# Reshaping a nanobody's interface with nucleoside 2-deoxyribosyltransferase

The starting design is a 120-residue nanobody that sits against a bacterial nucleoside 2-deoxyribosyltransferase, using all three CDR loops and part of its framework. Every structure and effect described here comes from computer prediction, not from measurement.

Target sequence: MDATPRIYMAGPLGFSEAGRHFYHAVLVPFVTSLGYEVLDPWALTDSRKIETVQRLPYGPEKREAWRKLNREMGATNRAAIDRAHGVVAILDGTDVDSGTAAEIGYAFARGKLIVGYRGDVRLSADNEGSTVNLQVEFFIRESGGTIVSRYEDLGPSLRHLRATAP

Starting nanobody: EVQLVESGGGLVQAGGSLRLSCAASGFTFSSADMDWYRQAPGKQRVVVASIGSDGTTLYSNSVKGRFTISRDNAKNTVYLQMNSLKPEDTAVYYCAADYRPRPHDFVFYWGQGTQVTVSS

Folding the sequences together gives this model.
């Protein structure tokens, strides 16, 4: 029996061209190469639905269509976190992305292992006692995870997920 | 002994419908997440639908809007209602249970599979 743990990829890399390239060409293939199935929030929504809403004229109808689609995306992302066995959280930025921070908090409450990646050299910590925002870091470390500065170092922490033979 | 037994597969014409069932025993069904996977000839086994112990659902984009996963904890059974079937849906469909006895520990149980063939 093959047990393939699922990793939810939390982070803001889908917002930018450079971020999408690094995410799709480097991070996702790397996590997959470690033997994990990736749950990618950037791929979970049907792009045709997004395109349909984008083509609407500016106005109340478009705003309501976005509200409806946003609720669907939020529900999908929550379900993906619930089905995941662990989370990789991308912490790049001058602040941790608010969506990423919210997903970390939820994943922590659901008992998920969370491993952070921060390759950004800019300062983000509240003080010398943390790498990023203290509450985000607390949830990551208390989940049993760590924060690594190189994506190649994700493997050791993710191996805390244990598949038990039946 | 854990058992997952799929049923309801068969041959159906494109545009048609099938309902798959998976009867589970040997573990605490109400606490497990349940998945349907499929494996087309020459392809890797992939998840198409998942339902959590709390009833929340997740679908692959290829089946979203056409397939519905549901569960009946009283009968220890998970279902996959498949509508608007396409030849591309032809595969062996597997029921899987994702049982998590401890926060970072998990156990997967697999059924034997049921063949679904969609003719054009």
């Amino acid at each position: 029996m093959d047990a393939t743990p699922r990793i939810y990829m939390a982070g803001p890399l889908g917002f930018s061209e450079a971020g999408r390239h690094f995410y799709h060409a480097v991070l996702v293939p790397f996590v997959t190469s470690l033997g994990y199935e990736v749950l990618d929030p950037w791929a979970l929504t049907d792009s045709r639905k997004i395109e349909t809403v984008q083509r609407l004229p500016y106005g109340p109808e478009k705003r309501e269509a976005w509200r409806k689609l946003n609720r669907e995306m939020g529900a999908t992302n929550r379900a993906a976190i619930d089905r995941a066995h662990g989370v990789v959280a991308i912490l790049d930025g001058t602040d941790v992305d608010s969506g990423t921070a919210a997903e970390i908090g939820y994943a922590f409450a659901r008992g998920k292992l969370i491993v952070g990646y921060r390759g950004d050299v800019r300062l983000s910590a509240d003080n010398e006692g943390s790498t990023v925002n203290l509450q985000v870091e607390f949830f990551i470390r208390e989940s049993g995870g760590t924060i690594v500065s190189r994506y190649e170092d994700l493997g050791p922490s993710l191996r805390h997920l244990r598949a038990t033979a039946p | 002994e854990v058992q997952l037994v799929e049923s309801g597969g068969g041959l159906v014409q494109a545009g048609g419908s099938l309902r798959l069932s998976c009867a589970a025993s040997g573990f605490t069904f109400s606490s497990a997440d349940m998945d349907w996977y499929r494996q087309a000839p020459g392809k890797q086994r992939v998840v198409v639908a998942s339902i959590g112990s709390d009833g929340t659902t997740l679908y692959s984009n290829s089946v979203k809007g056409r397939f519905t996963i549901s569960r009946d904890n009283a009968k220890n059974t998970v279902y996959l209602q498949m509508n608007s079937l396409k030849p591309e849906d032809t595969a062996v469909y597997y029921c899987a249970a994702d049982y998590r006895p401890r926060p970072h520990d998990f156990v997967f149980y697999w059924g034997q599979g049921t063949q679904v063939t969609v003719s054009s």

Residues are numbered sequentially along each chain, without an antibody numbering scheme. The nanobody's CDR2 lies against the target helix bearing Ala80 and Arg83, while aspartates in CDR1 and CDR3 pair with target Arg83 and Arg6. CDR3 also covers target His85 and runs beside the target's C-terminal stretch, joining it through backbone hydrogen bonds.

## CDR3 beside target His85

The first variant, Arg100His in CDR3, ranks lower than the starting design. Arginine hydrogen-bonds to target His85 and to the backbone of Arg83 and Ala84, whereas histidine only rests against His85. Losing those bonds probably costs more than is gained by removing a positive charge near target Arg6 and Lys112.

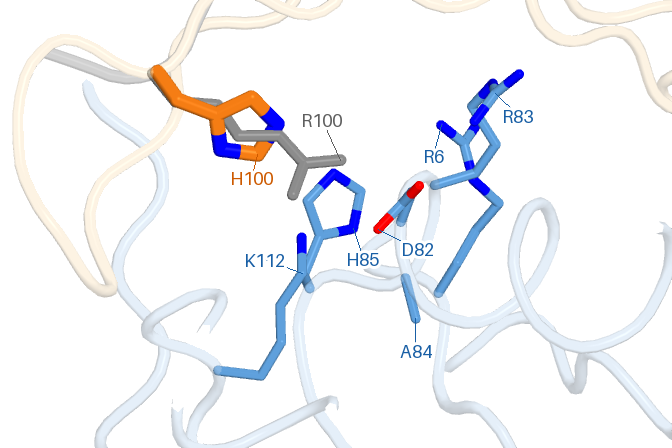
Arg100His is shown with the old side chain in gray, the new one in orange, and target residues including Arg6, Arg83, His85 and Lys112 in blue. Dashes in these pictures mark polar contacts in a single prediction; the text follows the consensus of the predictions, so the two can differ.

## The helix around target Arg83 and the nearby charges

With Thr56Trp in CDR2, computed binding goes up. Threonine hydrogen-bonds to target Arg83, while tryptophan lies across Ala79, Asp82 and Arg83 on the helix. Arg83 also changes partners, leaving the nanobody's Asp33 for a salt bridge with Asp35, a hydrogen bond with Tyr37 and contact with Val47.

A broad indole ring can cover both an alanine and the carbon portions of charged side chains, and this packing, along with the rearrangement, plausibly explains the gain. Trp56 is carried forward.

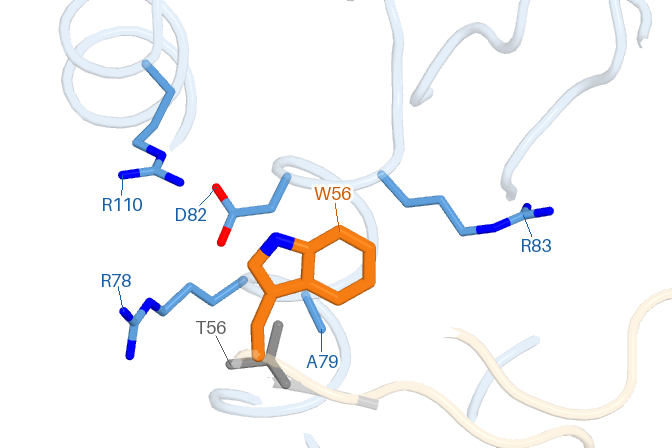
Thr56Trp is shown beside target Ala79, Asp82 and Arg83.

Leu58Lys, also in CDR2, comes out far behind the best design so far. Leucine nestles against target Ala79 and Ala80, but with lysine the prediction finds no reliable placement for the nanobody. A charged side chain probably suits this small nonpolar patch poorly, especially with target Arg83 nearby.

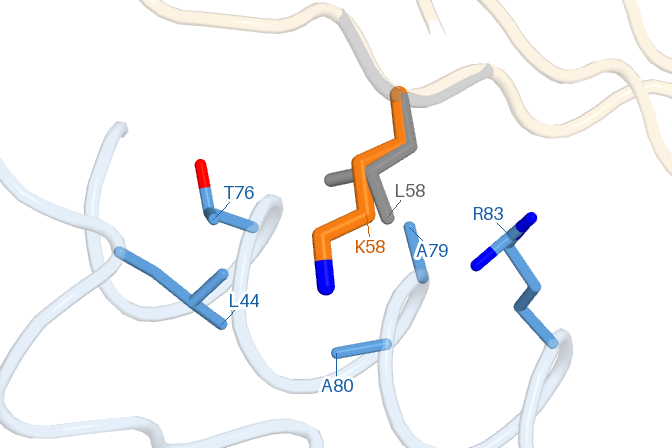
Leu58Lys is overlaid on the earlier pose, near target Ala79, Ala80 and Arg83.

Asp98Tyr in CDR3 is predicted to diminish binding sharply. Aspartate forms a salt bridge with target Arg6 and a hydrogen bond with His85. The variant yields no dependable structure, but tyrosine removes the complementary charge and may also crowd the site.

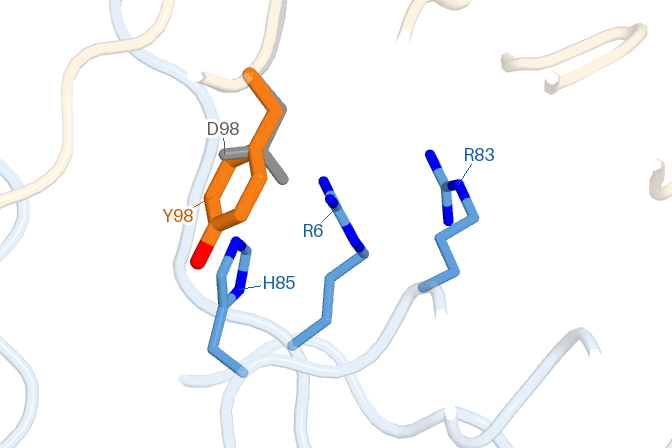
Asp98Tyr is overlaid on the earlier pose, among target Arg6, Arg83 and His85.

In CDR1, Asp33Lys ranks far lower and leaves the binding geometry uncertain. Asp33 now only grazes target Asp82, so lost contacts do not explain the drop. One possibility is that reversing the charge brings repulsion from target Arg6 and Arg83.

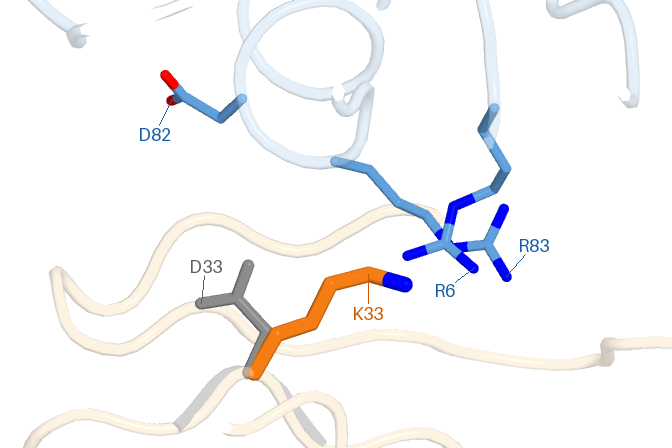
Asp33Lys is placed on the earlier pose with target Arg6, Asp82 and Arg83.

The next variant combines Asp54Asn, Trp56Ser, His104Tyr and Phe108Leu, and computed binding falls steeply. Before these edits, Asp54 pairs with target Arg110 and Trp56 covers the helix. In CDR3, His104 touches target Leu113 and Leu161, and Phe108 meets target Ala3 and His85. Removing two aromatic rings may be costly, but with simultaneous edits and no trustworthy complex, the cause cannot be assigned.

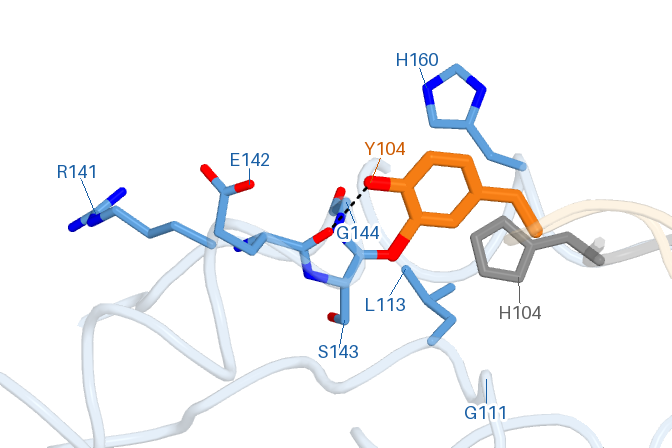
His104Tyr is shown with target Leu113, Ser143 and His160.

## CDR3 along the target's C-terminal stretch

Val107Ser makes the modelled interaction much weaker. Valine leans on Pro166, the target's last residue, and the serine variant has no clear docking position. A small polar side chain is probably a poor substitute against proline's nonpolar ring.

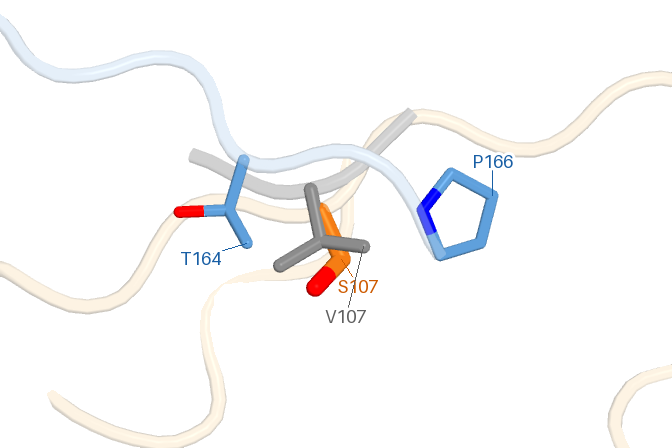
Val107Ser is overlaid on the earlier pose beside target Thr164 and Pro166.

Tyr109Met also falls far behind in the prediction. Tyrosine contacts the same target Pro166, while the methionine variant cannot be placed reliably. Aromatic rings often stack well on proline, so a flat shape may matter here as well as hydrophobicity.

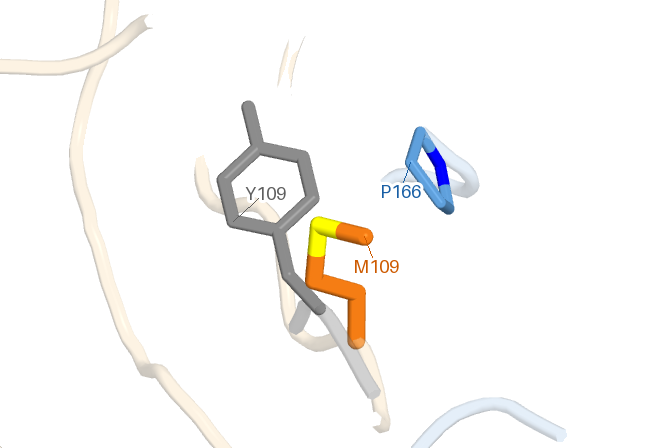
Tyr109Met is placed on the earlier pose next to target Pro166.

Pro101Leu and His104Tyr together come out ahead. Neither proline nor leucine at position 101 has a consistent target contact. Tyr104 keeps the histidine's interactions, lying against target Leu113 and Leu161 and hydrogen-bonding to the backbone of Ser143 and Arg162. Nearby, the nanobody's Phe108 gains a backbone hydrogen bond with target Thr164, while its Arg100 loses one to target Arg83.

The loop may be settling more snugly along the target, although neither edit can take sole credit. Both are kept. His104Tyr also appears in the earlier four-edit variant, which shows why a group's result is no verdict on each member.

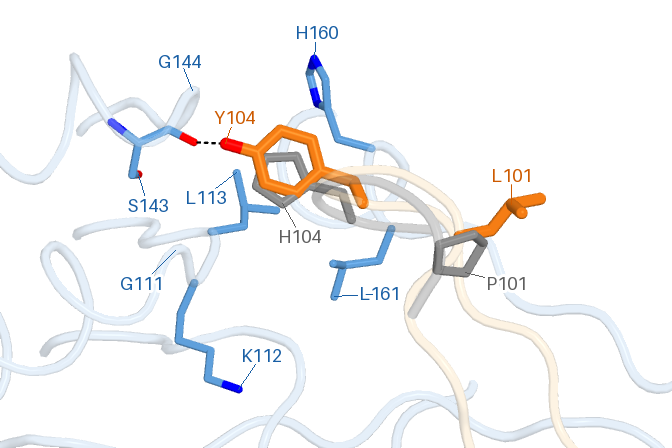
His104Tyr and Pro101Leu are shown with target Leu113, Ser143 and Leu161.

## Charges and rings in CDR2 and CDR3

Pairing Trp56Arg with Asp105Gln sends computed binding far down, with no credible arrangement of the complex. Trp56 spans the target helix, and Asp105 lies against target Arg162. The edits add positive charge near target Arg83 and remove negative charge near Arg162, and either could be unfavorable.

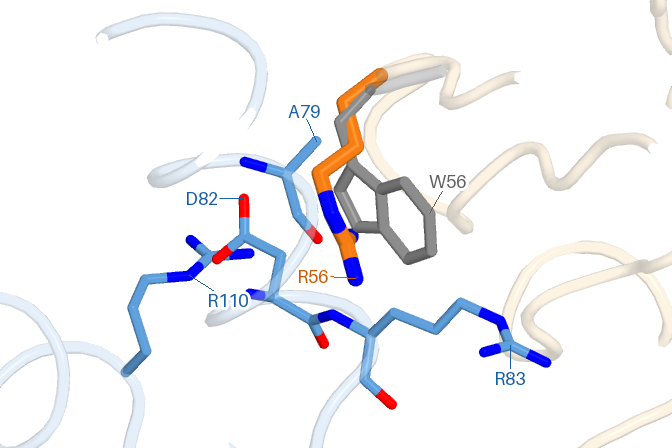
Trp56Arg is overlaid on the earlier pose with target Ala79, Asp82, Arg83 and Arg110.

Arg100Lys with Asp105Asn ranks lower than the best design so far. Arg100 at this stage hydrogen-bonds to the backbone of target Gly111, whereas lysine loses that bond and sits near the like charge of target Lys112. Asn105 makes only glancing contact with target Arg162, and the backbone bond from Phe108 to target Thr164 disappears. Alongside the histidine result, this suggests that arginine's hydrogen bonding is useful at position 100, though the second edit may contribute.

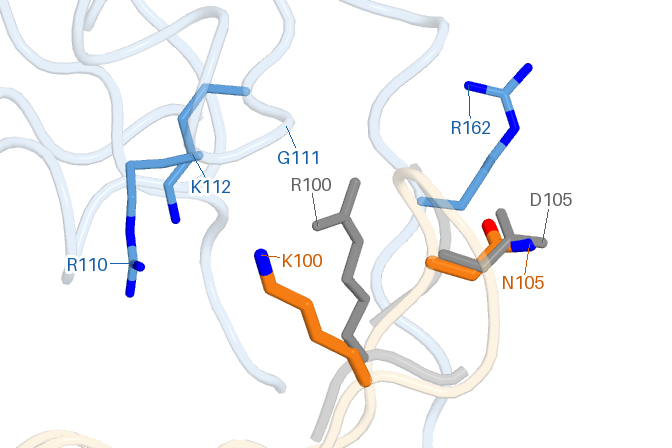
Arg100Lys and Asp105Asn are shown with target Gly111, Lys112 and Arg162.

Asp54Asn alone leaves predicted binding essentially unchanged and is not adopted. Aspartate forms a salt bridge with target Arg110 but also lies near the negative Asp82, and asparagine only brushes both. An attraction and a repulsion seem to vanish together and roughly cancel.

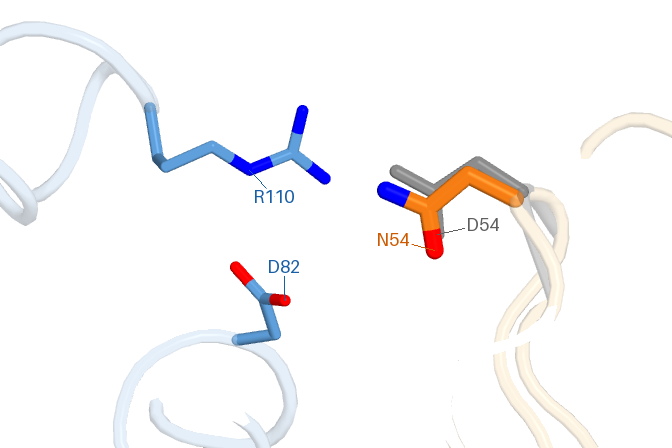
Asp54Asn is shown with target Asp82 and Arg110.

A variant carrying Arg100Lys, Tyr104Asn, Asp105Glu and Phe106Pro comes out far behind, without a reliable binding mode. In the best design so far, Tyr104 covers target Leu113 and Leu161, while Phe106 touches target His85 and pairs its backbone with Arg162 and Thr164. Proline lacks the backbone NH used in such pairing, and asparagine offers little nonpolar surface. Both are plausible causes, but they cannot be separated from the edits near target Gly111 and Arg162.

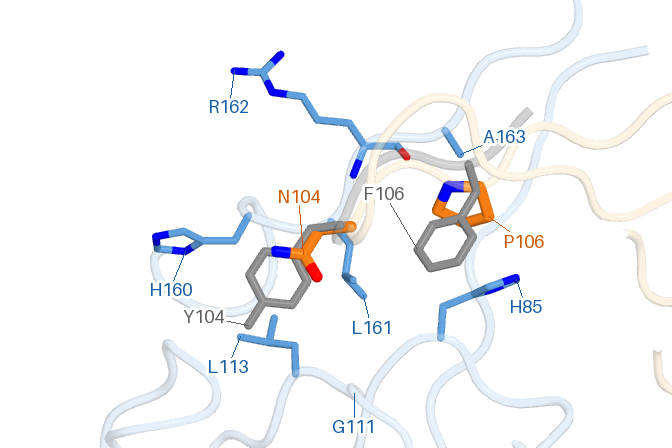
Tyr104Asn and Phe106Pro are placed on the earlier pose near target His85, Leu113, Leu161 and Arg162.

The combination of Asp54Asn, Tyr99Val, Pro103Arg and Asp105Glu is predicted to boost binding. Pro103 hardly reaches target Gly111, but arginine extends to hydrogen-bond with the backbone of target Glu142 and lie against Ser143. The neighboring Tyr104 adds contacts with target Lys112, although Asp35 loses its salt bridge to target Arg6.

Position 99 has no persistent target contact before or after, and Asn54 and Glu105 only skim target Arg110 and Arg162, respectively. Arg103 therefore offers the most visible explanation, but no variant tests it alone. All four edits are carried forward.

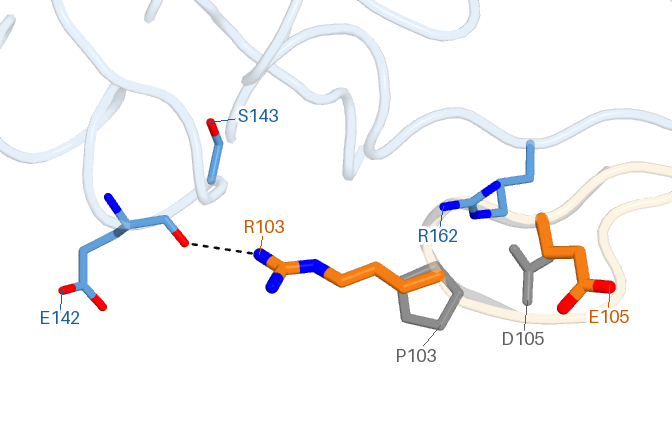
Pro103Arg and Asp105Glu are shown with target Glu142, Ser143 and Arg162.

With Asn54Asp and Trp56Ser, the modelled interaction gets weaker. Serine hydrogen-bonds to target Arg83 much as the original threonine does, but the broad helix packing is gone, and Arg83 loses the nanobody's Asp35, Tyr37 and Val47. Asp54 again sits near the like charge of target Asp82. Since the swap at position 54 makes little difference alone in an earlier design, losing tryptophan is the likelier cause.

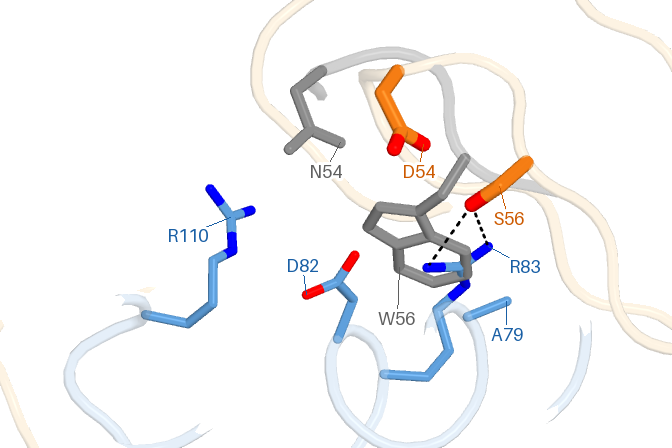
Trp56Ser and Asn54Asp are shown with target Ala79, Asp82, Arg83 and Arg110.

## The surface around target His85 and Arg6

Phe106Ala with Tyr109Arg ranks far lower and gives no dependable complex. The edits remove the rings that meet target His85 and Pro166, respectively. Alanine can still form backbone hydrogen bonds, so the result points to side-chain packing at one or both sites, or to the added charge.

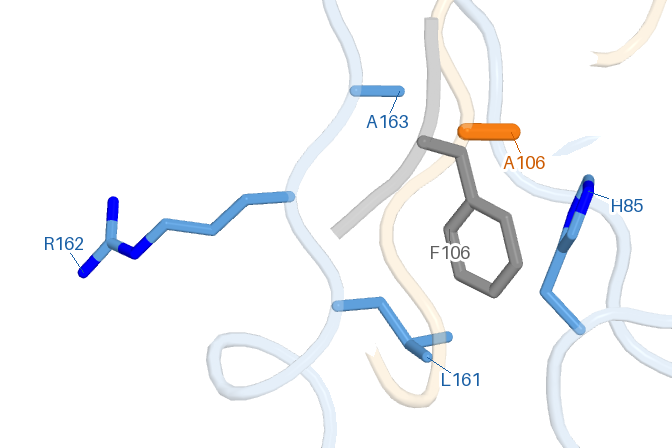
Phe106Ala is overlaid on the earlier pose with target His85, Leu161, Arg162 and Ala163.

Computed binding drops heavily with Asp35Gln and Phe106Gln, and the nanobody's position becomes uncertain. Asp35 supplies a salt bridge to target Arg83, and Phe106 a ring against target His85. Glutamine is neither charged nor aromatic, so either loss could be responsible.

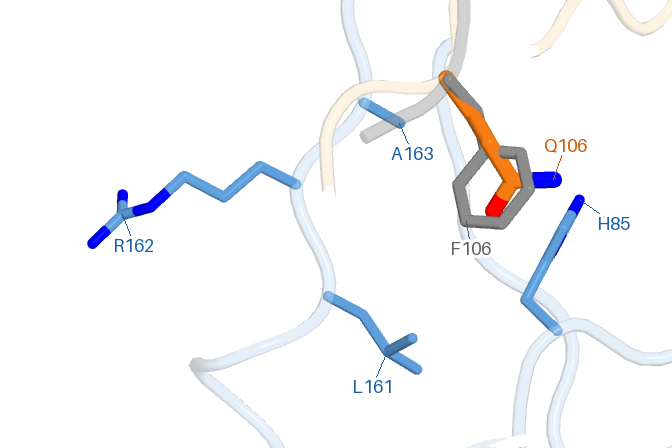
Phe106Gln is placed on the earlier pose near target His85, Leu161 and Arg162.

Asp35Arg, Asp98Arg, Phe108Tyr and Tyr109Leu together land far behind in the prediction, again with no convincing placement. The two aspartates pair with target Arg83 and Arg6, so arginines probably turn attraction into repulsion. The other edits alter the side chains against target Ala3, Thr4, His85 and Pro166, and their share is unknown.

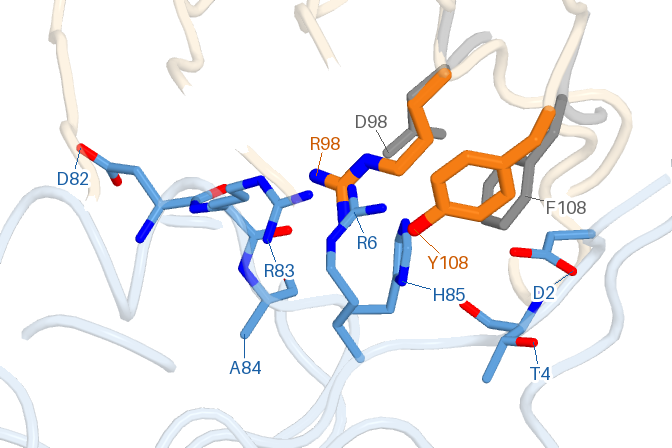
Phe108Tyr and Asp98Arg are overlaid on the earlier pose with target Thr4, Arg6, Arg83 and His85.

## The whole interface

The best design overall carries Asp54Asn, Thr56Trp, Tyr99Val, Pro101Leu, Pro103Arg, His104Tyr and Asp105Glu. It ranks far higher than the starting design, and its interface is predicted with confidence.

Final nanobody: EVQLVESGGGLVQAGGSLRLSCAASGFTFSSADMDWYRQAPGKQRVVVASIGSNGWTLYSNSVKGRFTISRDNAKNTVYLQMNSLKPEDTAVYYCAADVRLRRYEFVFYWGQGTQVTVSS

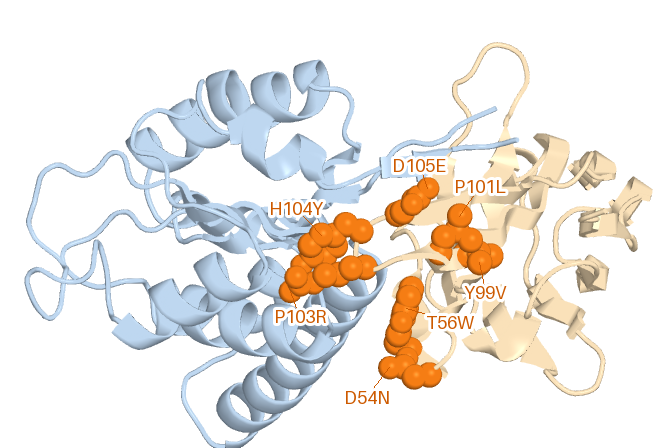
The final complex shows the target in pale blue and the nanobody in pale orange, with side chains that differ from the start as orange spheres.

On the target helix, the predictions favor a large aromatic side chain at binder position 56 and a nonpolar one at 58. They favor acidic residues at 35 and 98, facing target Arg83 and Arg6, while position 54 accepts aspartate or asparagine.

In CDR3, they favor a backbone able to pair with target Arg162 and Thr164, with valine at 107 and tyrosine at 109 against target Pro166. Aromatic rings at 104, 106 and 108 also appear useful, though that evidence comes from combined edits. Arginines at 100 and 103 fit where they reach the target's backbone.

The changes to avoid, on these predictions, are positive charge at 33 or 58 and probably at 35, 56 or 98, small or polar replacements for the packing residues, and proline within the paired stretch of CDR3.